# Reading a Minibinder's Interface with a Peroxiredoxin

We begin with a helical minibinder of 88 residues and its target, a glutathione-dependent peroxiredoxin. Every structure and binding outcome here is predicted by computation rather than measured.

Target sequence: MTIAKGDSLPSTTFTKMTQNGPEPVGSDEYFAGRTVAIFSVPGAFTPTCSAKHLPGFVEKADALKAKGVDEIACTAVNDVFVMGAWGKSAGADDKVTMLADGNGDFAKAVGLTMDGSKFGLGTRGQRFSMIVKDGVVAELNVEEPGDYKVSSADHMLGQL

Starting binder: SRAAYERMAARARSPDEKALLEQFTAFFDPDDMFRDYLEARRRTGGRITLEEFFAEQMRGFALTRRPYEVLLRLIRAEFAEQRRELRQ

The binder's second helix lies at the centre of the interface. Its Gln23 hydrogen-bonds to the target backbone at Asp115, Ser117 and Lys118, while its Phe27 sits in a pocket formed by target Pro42, Thr46, Met114 and Leu121. Binder Phe24, Phe61, Leu63 and Leu71 gather around target Phe119.

From the binder's first helix, Arg2 and Tyr5 meet the target loop at Pro145, Gly146 and Asp147. Binder Asp29 and Asp32 both form salt bridges with target Lys52. This design is our first baseline, and any mutant that improves on the baseline replaces it.

## The Pro145 loop and the rim of Phe119

Problem: How is the predicted favourability of binding affected by R2Y/L63F?

Solution: It goes down, so the baseline stays. Binder Tyr2 lies against target Glu144, Pro145 and Asp147, but a neutral ring cannot replace arginine's salt bridge to Asp147. In the binder loop, Phe63 still touches target Phe119, yet binder Ala62 and Leu71 lose their contacts with that residue. Either change could be responsible.

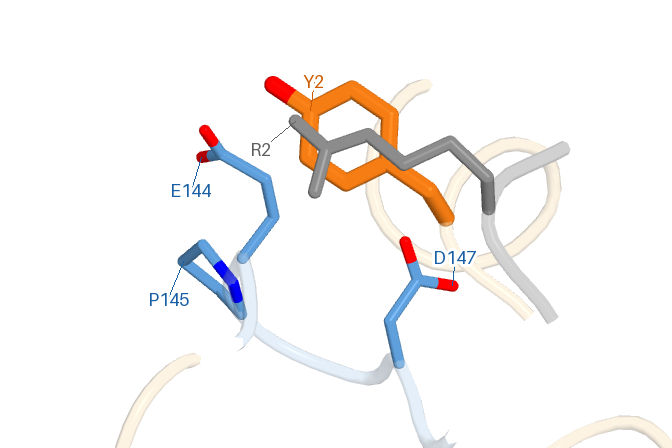
R2Y, with the old side chain in gray, the new one in orange, and target Glu144, Pro145 and Asp147 in blue. In every panel, a dashed line is a polar contact in that particular model; the text goes by what most predictions agree on, which may be fewer bonds.

Problem: How does T25V/F61Y compare with the baseline in predicted affinity?

Solution: It outperforms the baseline, and both changes carry forward. In helix 2, binder Val25 gives up threonine's hydrogen bond to target Gly146 and rests against both Pro145 and Gly146. Binder Tyr61 keeps target Phe119 and also reaches Leu121. Added nonpolar contact may outweigh the lost hydrogen bond and the loss of binder Arg2's salt bridge.

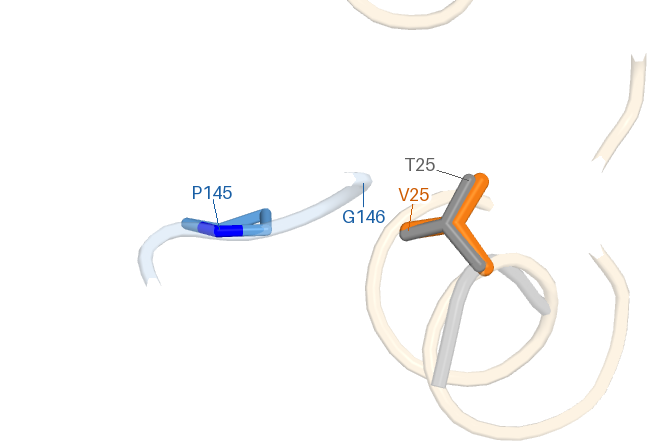
T25V beside target Pro145 and Gly146.

## The pocket beside Thr46

Problem: What happens to modelled affinity when F27V/D32H enters the binder?

Solution: It falls sharply, and we keep the baseline. Of the four target residues that binder Phe27 touches, the short valine reaches only Thr46. In helix 3, binder His32 loses the salt bridge to target Lys52. An underfilled pocket and a missing charge pair are both plausible costs.

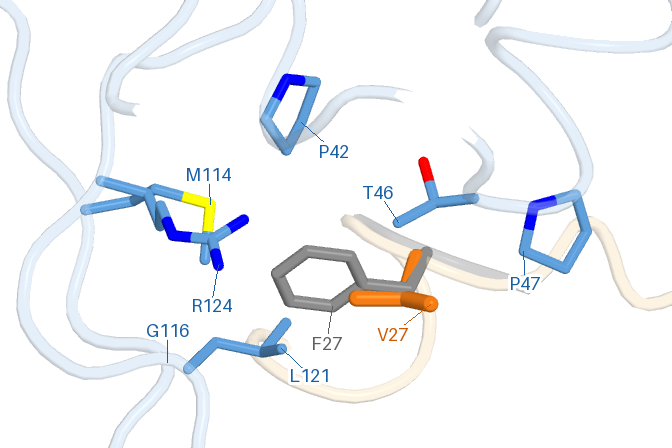
F27V among target Pro42, Thr46, Met114 and Leu121.

Problem: What does A19S/F27L do to predicted affinity?

Solution: It raises it, giving us a new baseline. Binder Leu27 contacts target Thr46, Phe119 and Leu121, and its backbone gains a hydrogen bond to target Thr48. Leucine may fill enough of the pocket while letting the main chain settle closer. Binder Ser19, also in helix 2, makes no lasting target contact, though we cannot exclude a contribution.

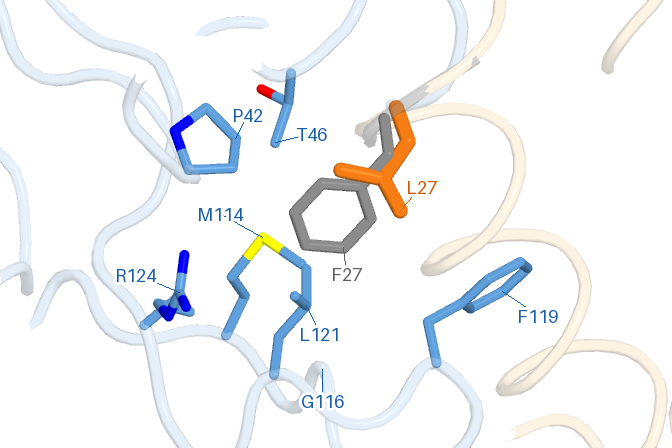
F27L with target Thr46, Met114, Phe119 and Leu121.

## Around Lys118 and Phe119

Problem: Up, down or flat: predicted binding after Q23H/A62N?

Solution: Far down, so neither change stays. Binder Gln23 hydrogen-bonds to target Asp115 and the backbone of Ser117 and Lys118, whereas histidine bonds only to the Asp115 backbone. Its ring probably cannot match the reach of glutamine's flexible amide. Binder loop position 62 only grazes the target, before and after.

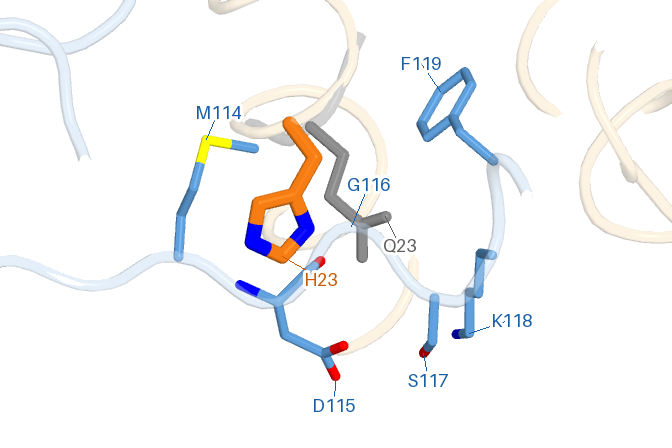
Q23H along the target stretch from Met114 to Phe119.

Problem: A basic question: what does F24L/L71Y do to computed affinity?

Solution: It reduces it greatly, and the baseline stands. Binder Leu24 in helix 2 and Tyr71 in helix 5 both still touch target Phe119, so the contacts hardly explain the drop. Removing one ring and adding another may disturb how these helices fit together.

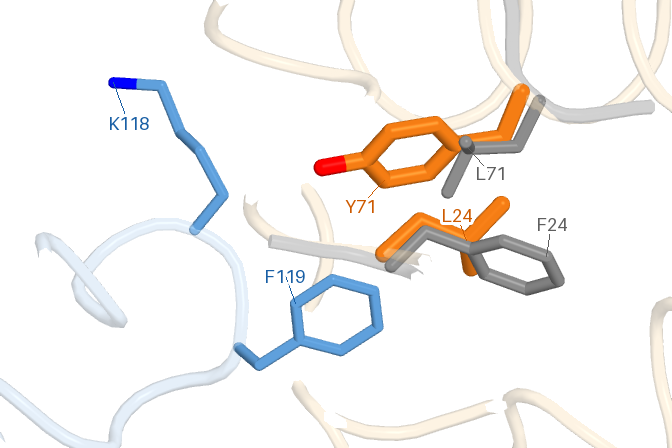
F24L/L71Y near target Lys118 and Phe119.

## The pocket and the charged flanks

Problem: How does L20M/L27Y affect the modelled favourability of binding?

Solution: It goes down, and both leucines stay. In helix 2, binder Met20 touches target Lys118 just as leucine does. Binder Tyr27 keeps the backbone bond to target Thr48 and reaches Pro42 and Met114, but loses Phe119. A bulkier, hydroxyl-tipped side chain may suit this pocket less well despite its longer reach.

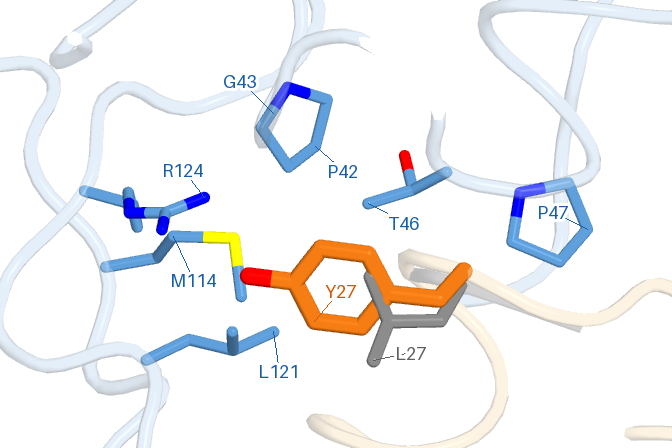
L27Y surrounded by target Pro42, Thr46, Met114 and Leu121.

Problem: How does R2D/D32N measure up to the baseline in expected affinity?

Solution: It falls far short and is set aside. In this baseline, binder Arg2 again forms a salt bridge with target Asp147. Aspartate puts a like charge there instead, although it finds a partner in target Lys149. Neutral binder Asn32 also loses the bridge to target Lys52, so electrostatics probably suffer at both sites.

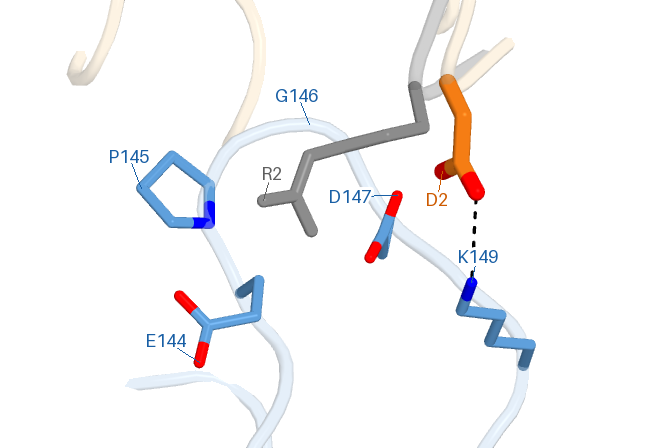
R2D facing target Glu144, Asp147 and Lys149.

## Along the binder's second helix

Problem: What happens to predicted affinity when we introduce V25G/M58R?

Solution: It falls steeply, leaving the baseline unchanged. Binder Gly25 gains a backbone hydrogen bond to target Gly146 but loses valine's packing against Pro145 and Gly146. Glycine also tends to destabilise helices. In helix 4, binder Met58 only brushes target Phe119 and arginine makes no stable contact, so any cost there may arise within the binder.

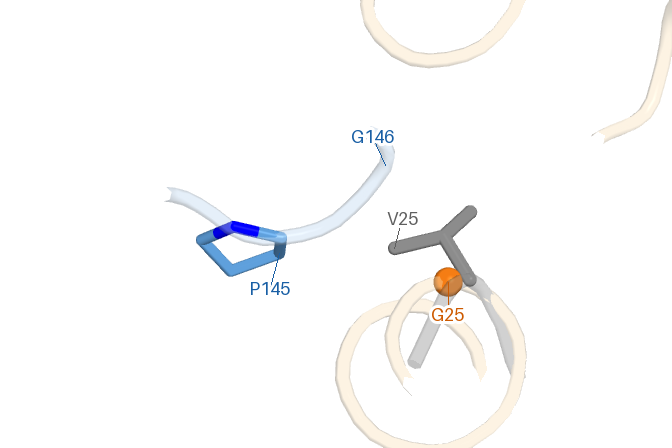
V25G next to target Pro145 and Gly146.

Problem: What does Q23R/Y61G do to the binder's modelled affinity?

Solution: It lowers it greatly, and we discard both changes. Binder Arg23 holds only target Asp115, abandoning glutamine's contacts from Gly116 through Phe119. Binder Gly61 has no ring to lay against target Phe119. Binder Leu27 also loses its backbone bond to target Thr48, suggesting that the disturbance spreads along the helix.

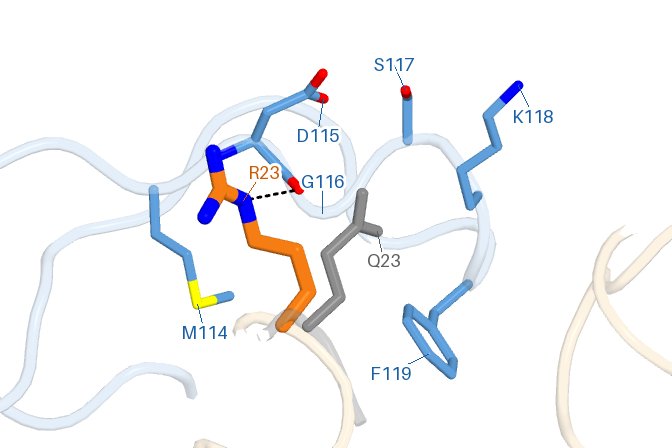
Q23R with target Asp115, Ser117, Lys118 and Phe119.

## Between Asp147 and the pocket

Problem: Up, down or flat: computed binding after Y5I/L27Y?

Solution: Down by a wide margin, so the baseline holds. Binder Ile5 keeps target Gly146 but loses Pro145, the kind of surface an aromatic ring covers well. Binder Tyr27 hydrogen-bonds to the backbone of target Pro42, while losing Phe119 and the bond to Thr48. Tyrosine here again accompanies a decline, though again with a second change.

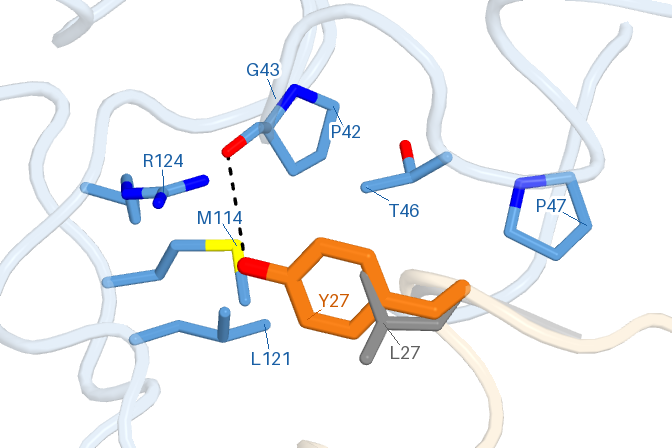
L27Y near target Pro42, Gly43, Thr46 and Met114.

Problem: How is the predicted favourability of binding affected by R2E/L71F?

Solution: It goes down a long way, and neither change survives. Like aspartate, binder Glu2 pairs with target Lys149 but sits near the negative Asp147, which suggests repulsion. Binder Phe71 maintains contact with target Phe119. Elsewhere, binder Ala26 loses its backbone hydrogen bond to target Arg127.

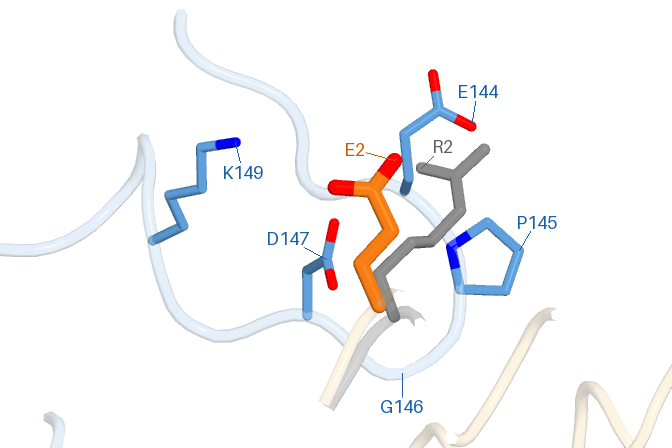
R2E beside target Glu144, Asp147 and Lys149.

Problem: How does L20Y/L27W compare with the baseline in modelled affinity?

Solution: It falls far short, so we retain the leucines. Binder Tyr20 still touches target Lys118. Binder Trp27 adds contacts with target Pro42, Met114 and Arg124, but loses the backbone bond to Thr48. The large indole may hold the main chain away, a reminder that touching more of the target need not mean fitting better.

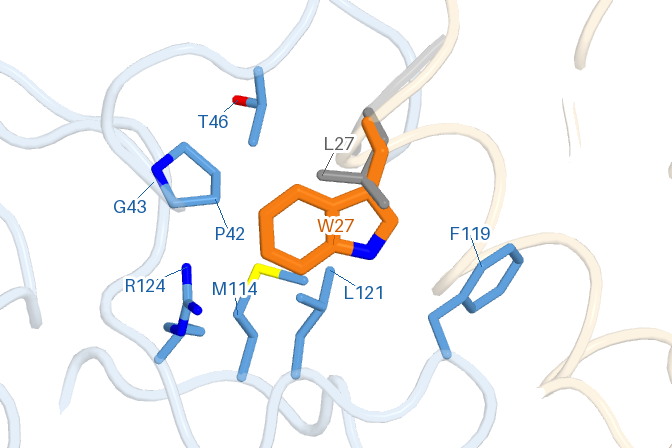
L27W among target Pro42, Thr46, Met114, Phe119 and Arg124.

## The edges at Lys52 and Lys118

Problem: What happens to expected affinity with V25A/D29N?

Solution: It falls, and the baseline remains. Binder Ala25 only skims target Pro145 and Gly146, where valine packs against both. In the loop after helix 2, binder Asn29 resembles aspartate in shape but lacks its charge, and the salt bridge to target Lys52 disappears. Either loss could matter.

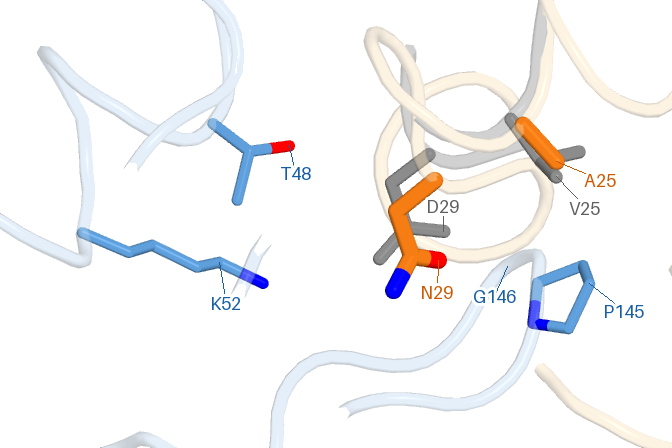
V25A/D29N with target Thr48, Lys52, Pro145 and Gly146.

Problem: What does P67N/E69R do to predicted affinity?

Solution: It raises it, and this mutant becomes the baseline. Both changes lie in binder helix 5, where Asn67 only grazes target Lys118 and Arg69 has no persistent target contact. The benefit may be indirect: binder Asp16 gains a salt bridge to target Lys118, and binder Gln23 adds a hydrogen bond to the target's Asp115 backbone. Both also appear with V25G/M58R, however, so they do not guarantee improvement.

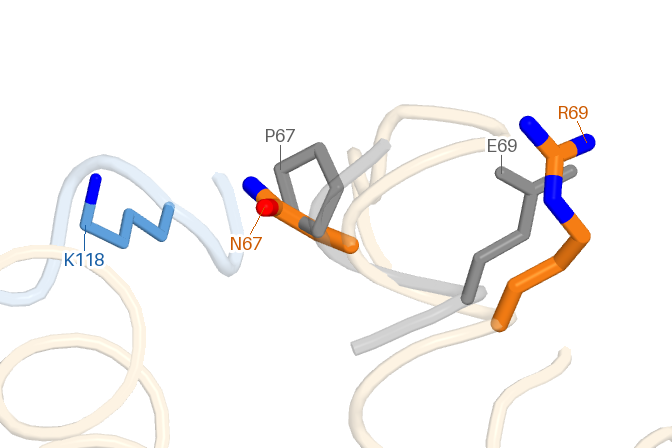
P67N/E69R shown with target Lys118.

## The loops at Pro47 and Gly146

Problem: Up, down or flat: modelled binding after Y5E/F28G?

Solution: Down, so both aromatic residues stay. Binder Glu5 gives up tyrosine's packing against target Pro145 and Gly146 and brings a negative charge near Asp147. Binder Gly28 scarcely reaches target Pro47, which phenylalanine covers. Losing either ring's contact with a proline could contribute.

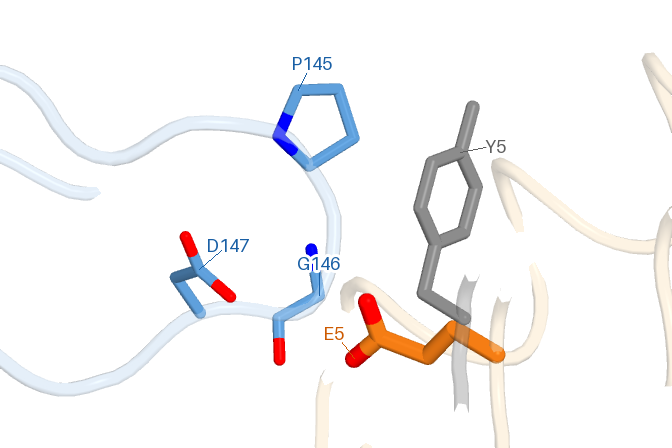
Y5E facing target Pro145, Gly146 and Asp147.

Problem: Put simply, what does L27N/F28V do to computed affinity?

Solution: It reduces it, and we keep the baseline. Binder Asn27 preserves the backbone bonds to target Thr48 and adds a hydrogen bond to Thr46, but no longer touches Phe119 or Leu121. Binder Val28 makes only glancing contact with target Pro47. The new polar bond apparently cannot repay the lost hydrophobic packing.

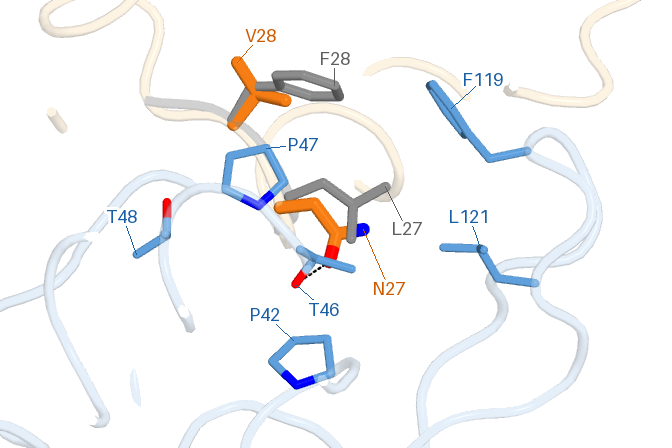
L27N/F28V near target Thr46, Pro47, Thr48, Phe119 and Leu121.

Problem: How does A26K/D29Y affect the predicted favourability of binding?

Solution: It goes down, and the baseline stands. Binder Lys26 still touches target Met114 but loses the backbone bond to Arg127. Binder Tyr29 hydrogen-bonds to that arginine and contacts target Thr48, Gly146, Asp147 and Tyr148, at the price of the Lys52 salt bridge. Binder Arg2 and Tyr5 also lose contacts, so the added bulk may shift the first helix.

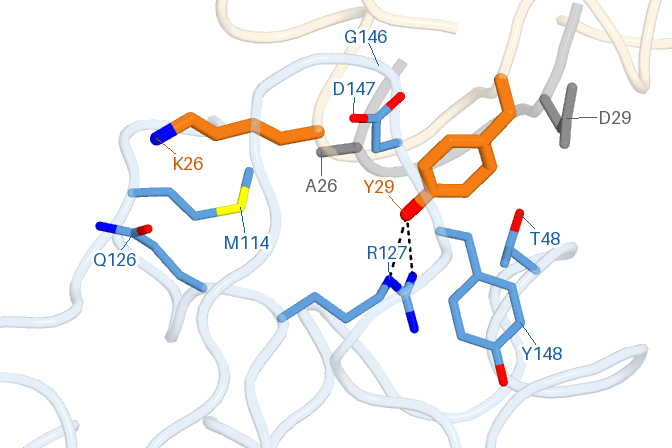
A26K/D29Y with target Thr48, Met114, Arg127, Asp147 and Tyr148.

## The whole interface

The best design carries A19S/T25V/F27L/F61Y/P67N/E69R, and its predicted binding is far better than that of the starting design.

Final binder: SRAAYERMAARARSPDEKSLLEQFVALFDPDDMFRDYLEARRRTGGRITLEEFFAEQMRGYALTRRNYRVLLRLIRAEFAEQRRELRQ

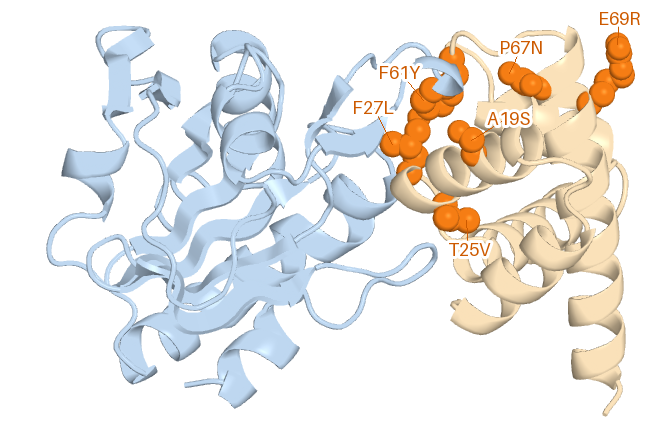
The final complex, with the target in pale blue, the binder in pale orange, and side chains that differ from the start as orange spheres.

So what does this target want? Because the changes come in pairs, our preferences for single positions are inferences. Along binder helix 2, the predictions favour glutamine at 23 to hydrogen-bond with target Asp115, Ser117 and Lys118, valine at 25 against target Pro145 and Gly146, and a small alanine at 26. At 27 they favour leucine, a medium-sized hydrophobic residue that reaches target Phe119 and Leu121 while its backbone bonds to Thr48.

Around that helix, they favour enclosing target Phe119 with binder Phe24, Tyr61, Leu63 and Leu71, and setting aromatic rings at binder positions 5 and 28 against target Pro145 and Pro47. They also favour complementary charges: binder Arg2 near target Asp147, binder Asp16 by target Lys118, and binder Asp29 and Asp32 by target Lys52.

The predictions argue against acidic residues at binder positions 2 and 5, replacing Gln23, neutralising 29 or 32, and trimming 25, 28 or 61 to glycine. They likewise discourage aromatic rings at 71, and side chains at 27 that are shorter, more polar or much bulkier than leucine.